A phenylalanine on a strand of the target, a toxin of the RelE/ParE family from a type II toxin-antitoxin system, lies among the hydrophobic and charged side chains that make up this site. Facing it is a minibinder of 69 residues. All the structures and effects described here are computed from models of the interface, not measured.

The target: MRVRWSESSLSDIDDIFSYIHERNRTAAVAVVEHIKAVAGLLQDFPEVGHLTDEPGVRMFPTVRYPYLIFYTVNPAEAEIVILHVRHGAQQPRP

The starting binder: QPRDEVFRRLVRAFERAERAGRPISEAGVRTALRMVEVAPRGSPGYSERMARRAHRVFLRLLRLVDRAR

The binder's first helix lies across the target's Phe60, Phe45 and Leu41, and its second reaches from the target's Ala37 to Arg64. Each mutant is made from the running best, initially this design, and compared with it.

What happens with the binder replacements Pro2Glu and Val38Trp? The mutant is less likely to bind, by the model. Loop position 2 has no lasting target contact either way, and on the second helix tryptophan rests against the target's Arg64 just as valine does, finding no new partner for its bulk.

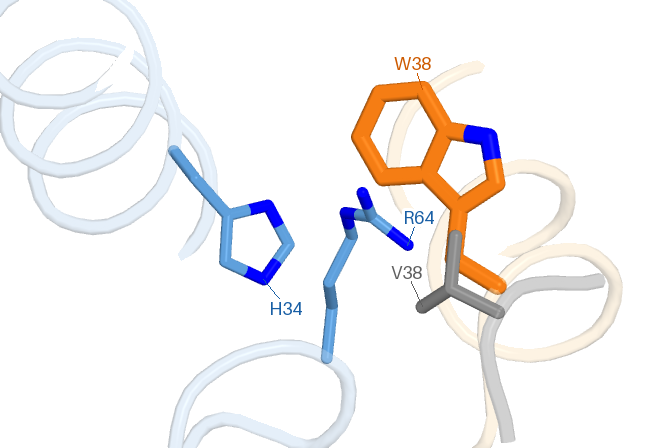
Val38Trp beside the target's His34 and Arg64, with the old side chain gray, the new one orange and target residues blue. These views use one predicted model apiece and draw its polar contacts as dashes; the text follows the consensus of the predictions, so the two can differ.

How about Thr31Ala with Met35Ile, both on the second helix? They are predicted to be very harmful. Thr31 lies against the target's Ala37, Val38 and Leu41, and Met35 against Phe60, Thr62 and Val63. The mutant cannot be placed reliably, perhaps because shorter side chains leave this surface uncovered.

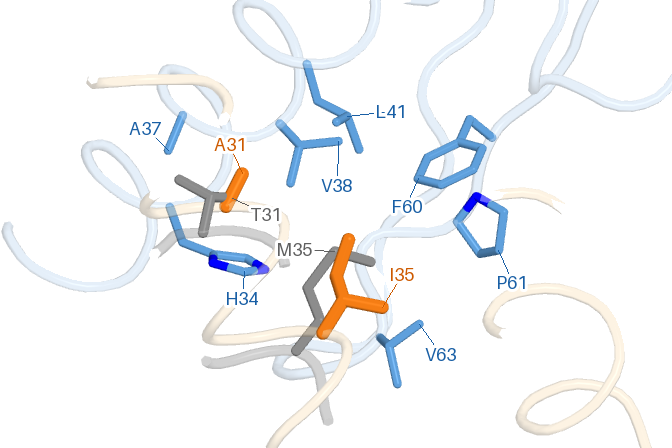
Met35Ile and Thr31Ala with the target's Ala37, Val38, Leu41, Phe60 and Val63.

What do Leu10Ile and Arg34Tyr do? By the model, they make binding far less likely. Leu10, on the first helix, touches the target's Leu41 and Phe60, while Arg34, on the second, only grazes the target's His34. No dependable complex emerges. Isoleucine branches nearer the backbone than leucine and may fit poorly, though tyrosine could share the blame.

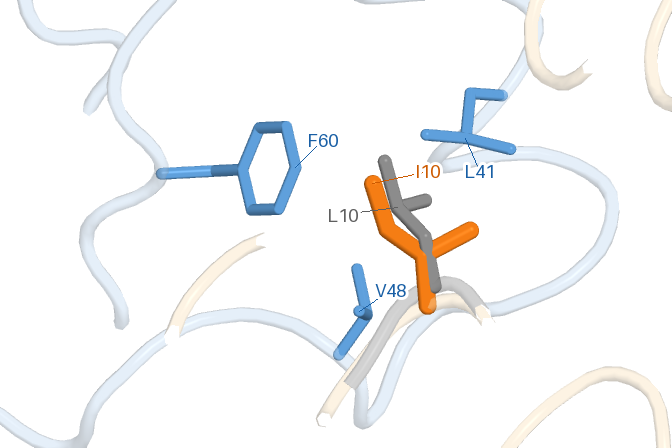
Leu10Ile with the target's Leu41, Val48 and Phe60.

And Arg9Leu with Arg22Val? The predicted harm is large. Arg9, on the first helix, leans on the target's Val48 and His50 and hydrogen-bonds to the Val48 backbone, while loop residue Arg22 bonds to the backbone of the target's Asp44. Hydrocarbon side chains cannot make these bonds, which may be why the mutant's position is uncertain.

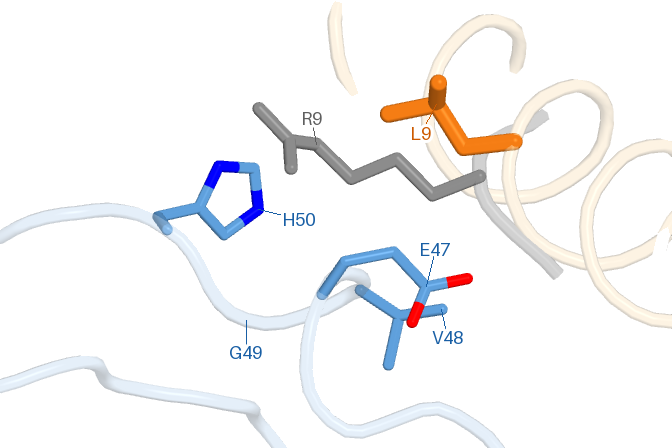
Arg9Leu, laid onto the earlier design's pose, with the target's Val48, Gly49 and His50.

What follows from Leu10Val and Val38Met? The pair is predicted to be harmful. The shorter Val10 keeps the target's Phe60 but loses Leu41, as does the binder's Thr31. Met38 simply preserves the contact with the target's Arg64, so looser packing around Leu41 is the likelier cause.

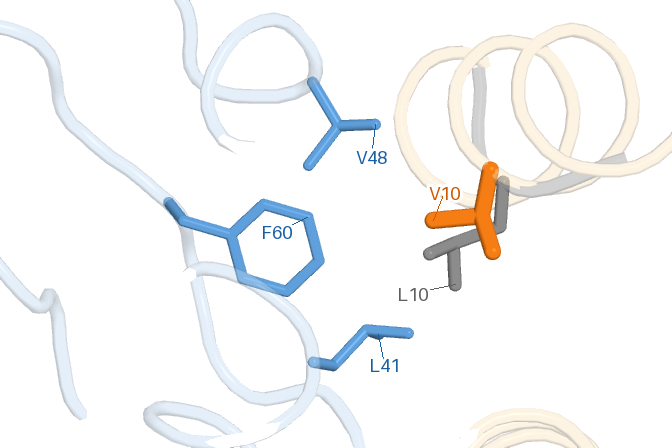
Leu10Val with the target's Leu41, Val48 and Phe60.

How do Arg34Lys and Met35Arg fare? This mutant is far less likely to bind, by the model, and has no convincing placement. Lysine keeps the charge at a marginal contact, but arginine puts a charge where methionine meets the target's Phe60 and Val63. Burying it there is plausibly costly.

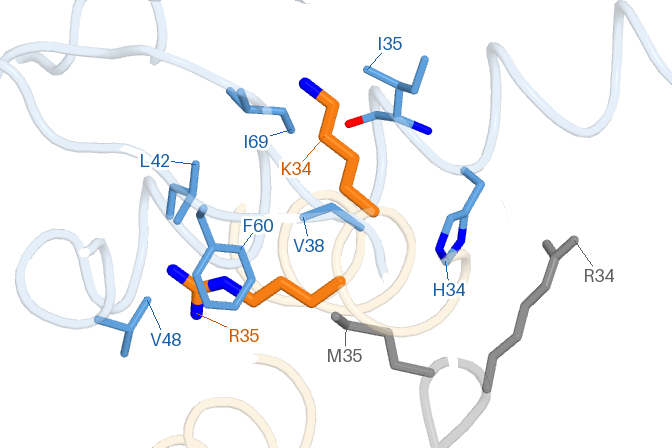
Met35Arg and Arg34Lys, laid onto the earlier design's pose, with the target's His34, Val38 and Phe60.

What of two aromatic replacements, Leu10Phe and Arg34Trp? Together they are predicted to do great harm. A ring may crowd the space that leucine fills beside the target's Leu41 and Phe60, but the complex is too uncertain to show what either new residue touches.

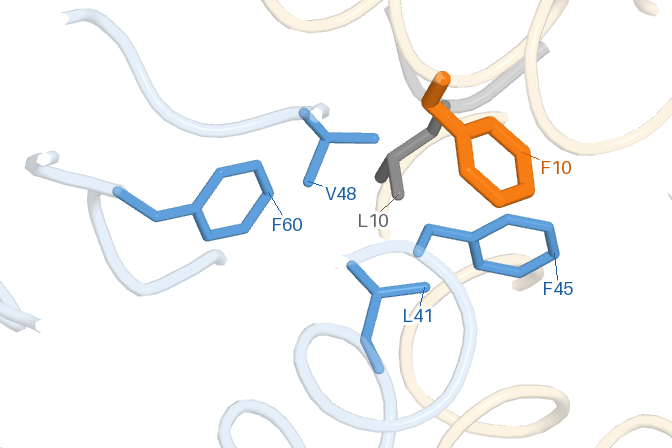
Leu10Phe with the target's Leu41, Phe45, Val48 and Phe60.

Where do Ala17Gln and Met35Leu lead? Binding becomes much less likely, by the model. Ala17, on the first helix, sits against the target's Phe45, where glutamine may lack room, and branched leucine may not follow methionine's path along the target's Phe60, Thr62 and Val63. Without a trustworthy structure, both remain guesses.

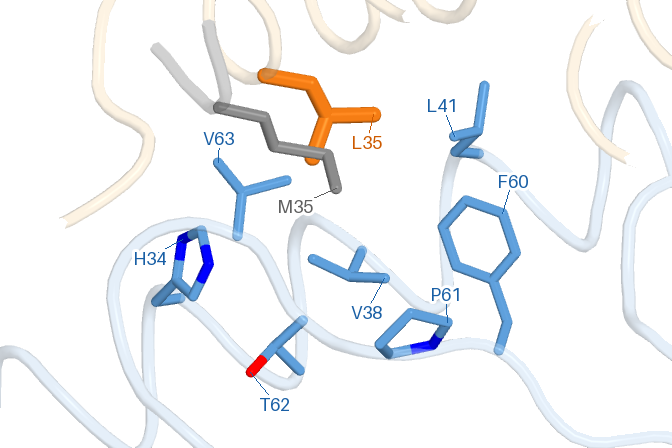
Met35Leu with the target's Phe60, Thr62 and Val63.

What changes with Gln1Met and Arg34Asp? The mutant is more likely to bind, by the model, and becomes the running best. Where glutamine has no steady partner, Met1 settles on the target's His50, which the binder's Glu5 gives up. Position 34 goes from grazing the target's His34 to forming a salt bridge with its Arg64. Either new contact could supply the gain.

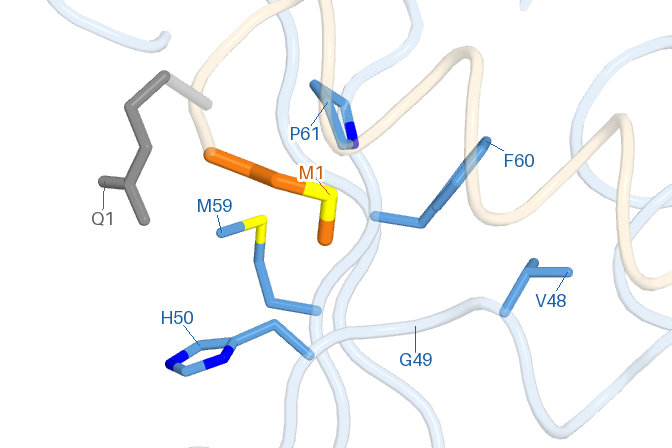
Gln1Met, with the old binder laid onto the new pose, beside the target's Gly49, His50 and Pro61.

What if Leu10Lys and Ser43His are added? They are predicted to be very harmful, and the model no longer docks the binder with confidence. Loop residue Ser43 has no regular target contact, so suspicion falls on lysine's charge, placed where leucine meets the target's Phe60.

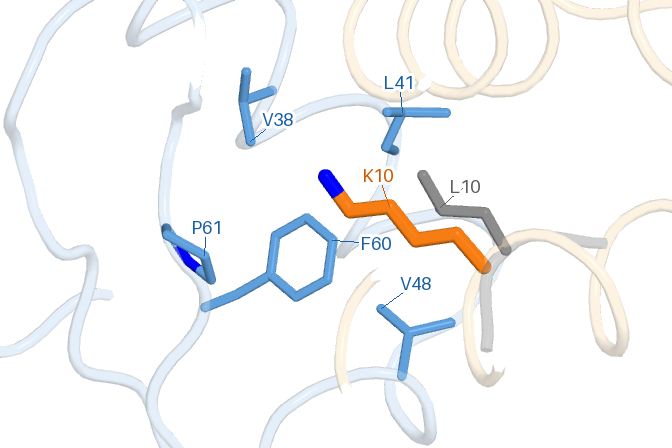
Leu10Lys, laid onto the earlier design's pose, with the target's Leu41, Val48 and Phe60.

How about Pro2Ser with Val38Asn? These are predicted to be helpful, and both join the running best. Position 2 still has no steady partner, and Asn38 lies against the target's Arg64 as valine does. Elsewhere, the binder's Val6 gains the target's Val63, and Asp34 gains a hydrogen bond to the target's His34. A polar amide may suit this charged neighborhood, but the benefit could be indirect.

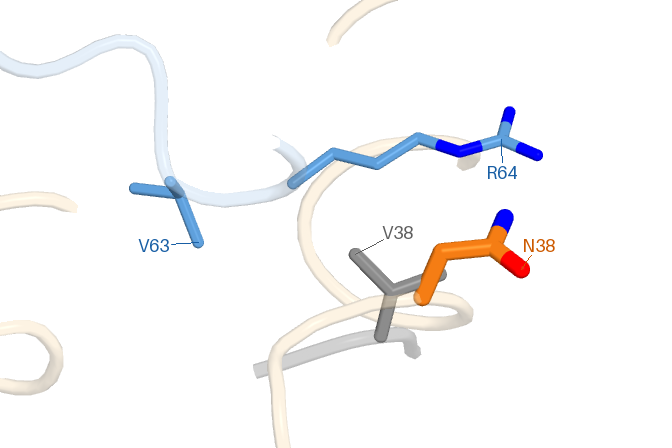
Val38Asn with the target's Val63 and Arg64.

What comes of Ser2Trp and Leu10Met? The result is less likely to bind, by the model. Trp2 finds no lasting contact, and Met10 keeps the target's Phe60 but loses Leu41. The binder's Ser25 gains a hydrogen bond to the target's Asp44, but its Arg3 and Val6 leave Val63, and Asp34 sits less snugly against Arg64. The lost packing seems to outweigh the new bond.

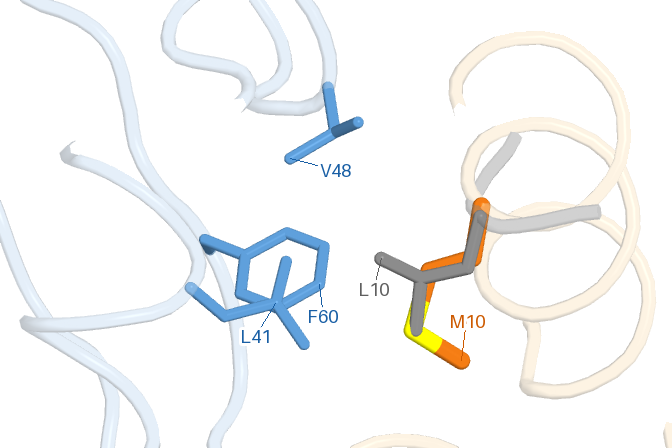
Leu10Met with the target's Leu41, Val48 and Phe60.

And Ala13Ile with Asp34Trp? The model rates binding as far less likely. On the first helix, Ile13 adds the target's Glu47 and Val48 to alanine's contact with Phe45. Trp34 spreads over the target's His34, Arg64 and Tyr65, and further contacts appear elsewhere. Yet aspartate's salt bridge and hydrogen bond are gone. That loss, or crowding at position 13, may cost more than the added surface repays.

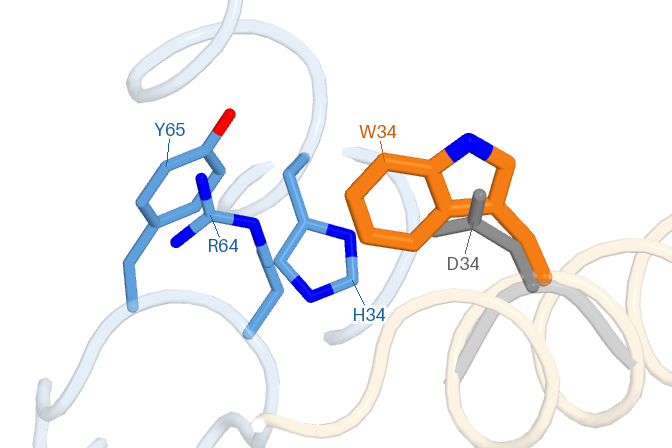
Asp34Trp with the target's His34, Arg64 and Tyr65.

What does Leu10Phe do when paired with Arg3His? This combination is predicted to be very harmful. His3, on the first helix, keeps arginine's contact with the target's Val63. Phe10 reaches the target's Phe45 and Val48 as well as Leu41 and Phe60, while the binder's Met35 trades Phe60 for the target's Val38. Despite gains elsewhere, the ring appears to push a useful neighbor aside.

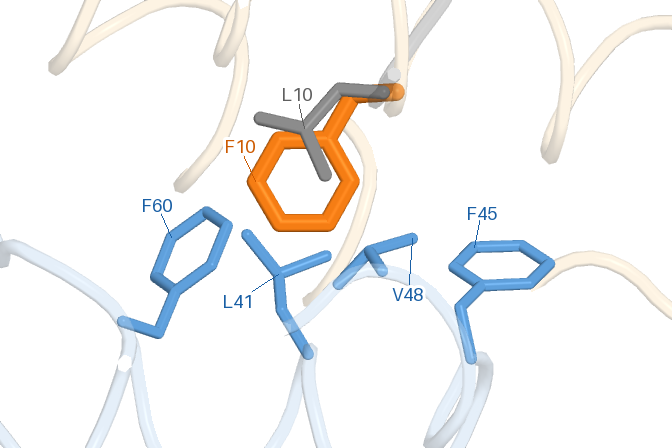
Leu10Phe among the target's Leu41, Phe45, Val48 and Phe60.

How do two loop replacements, Ser25Arg and Pro40Phe, turn out? They leave the design less likely to bind, by the model. Arg25 turns a glancing contact with the target's Asp44 into a salt bridge. However, Phe40 loses proline's light touch on the target's Val63, and Asp34 loses its hydrogen bond to the target's His34. The new bridge apparently does not compensate.

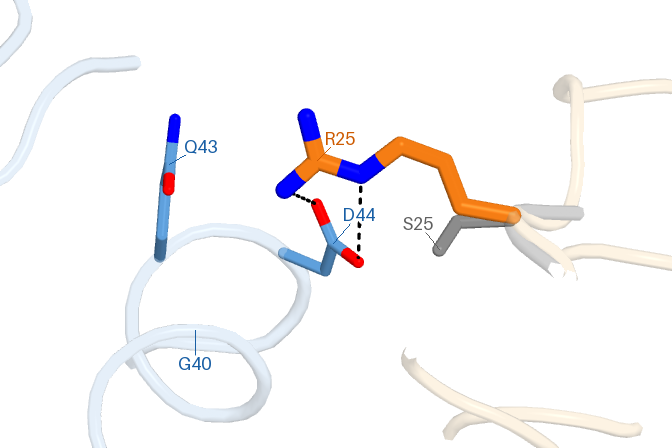
Ser25Arg with the target's Gly40, Gln43 and Asp44.

What is the effect of Arg3Pro and Gly28Arg? They are predicted to be helpful, and both are kept. On the second helix, Gly28 hardly reaches the target's Leu41. Arginine instead lies along the target's Gly40, Leu41 and Asp44, hydrogen-bonds to Gln43 and the Gly40 backbone, and forms a salt bridge with Asp44. Pro3 only brushes the target's Val63, which the binder's Phe7 and Pro40 now engage. Arg28 probably drives the gain, though it is never tested alone.

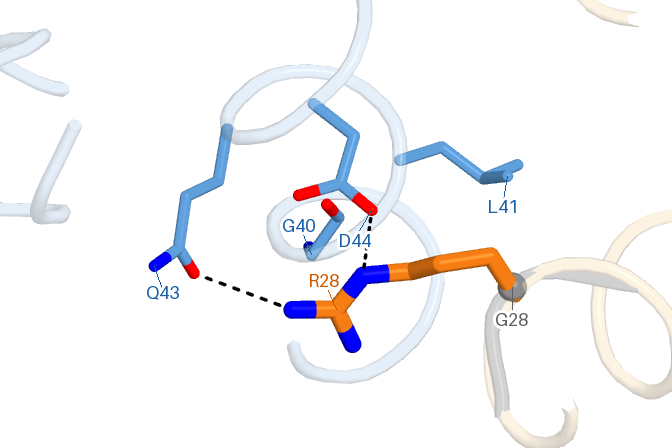
Gly28Arg with the target's Gly40, Leu41, Gln43 and Asp44.

This mutant is the overall best. It carries Gln1Met, Pro2Ser, Arg3Pro, Gly28Arg, Arg34Asp and Val38Asn, and by the model it is far more likely to bind than the starting design.

Its sequence: MSPDEVFRRLVRAFERAERAGRPISEARVRTALDMVENAPRGSPGYSERMARRAHRVFLRLLRLVDRAR

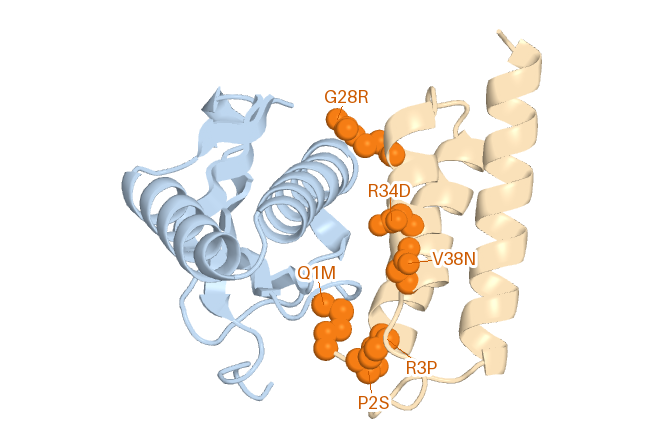
The whole final complex, with the target pale blue, the binder pale orange and side chains that differ from the start as orange spheres.

So what does this target want from a binder? The predictions favor a closely fitted hydrophobic center: Leu10 on the target's Leu41 and Phe60, Met35 across its Phe60, Thr62 and Val63, and Thr31 against its helix. The binder's Phe14 and small Ala13 and Ala17 cover the target's Phe45, while Val6 and Phe7 meet its Val63.

Around that center, they favor polar side chains matched to their partners. Arg9 and Arg22 bond to the target's backbone, Arg28 faces its Gln43 and Asp44, and Asp34 and Asn38 face its Arg64. Met1 adds packing at the target's His50.

Because replacements come in pairs, individual verdicts are inferences. Still, every mutant that replaces Leu10 or Met35 fares worse in the model, as do those that enlarge either alanine beside Phe45, remove the backbone-binding Arg9 and Arg22, or give up Asp34. The predictions favor matching shape and charge over bulk that merely touches more of the target.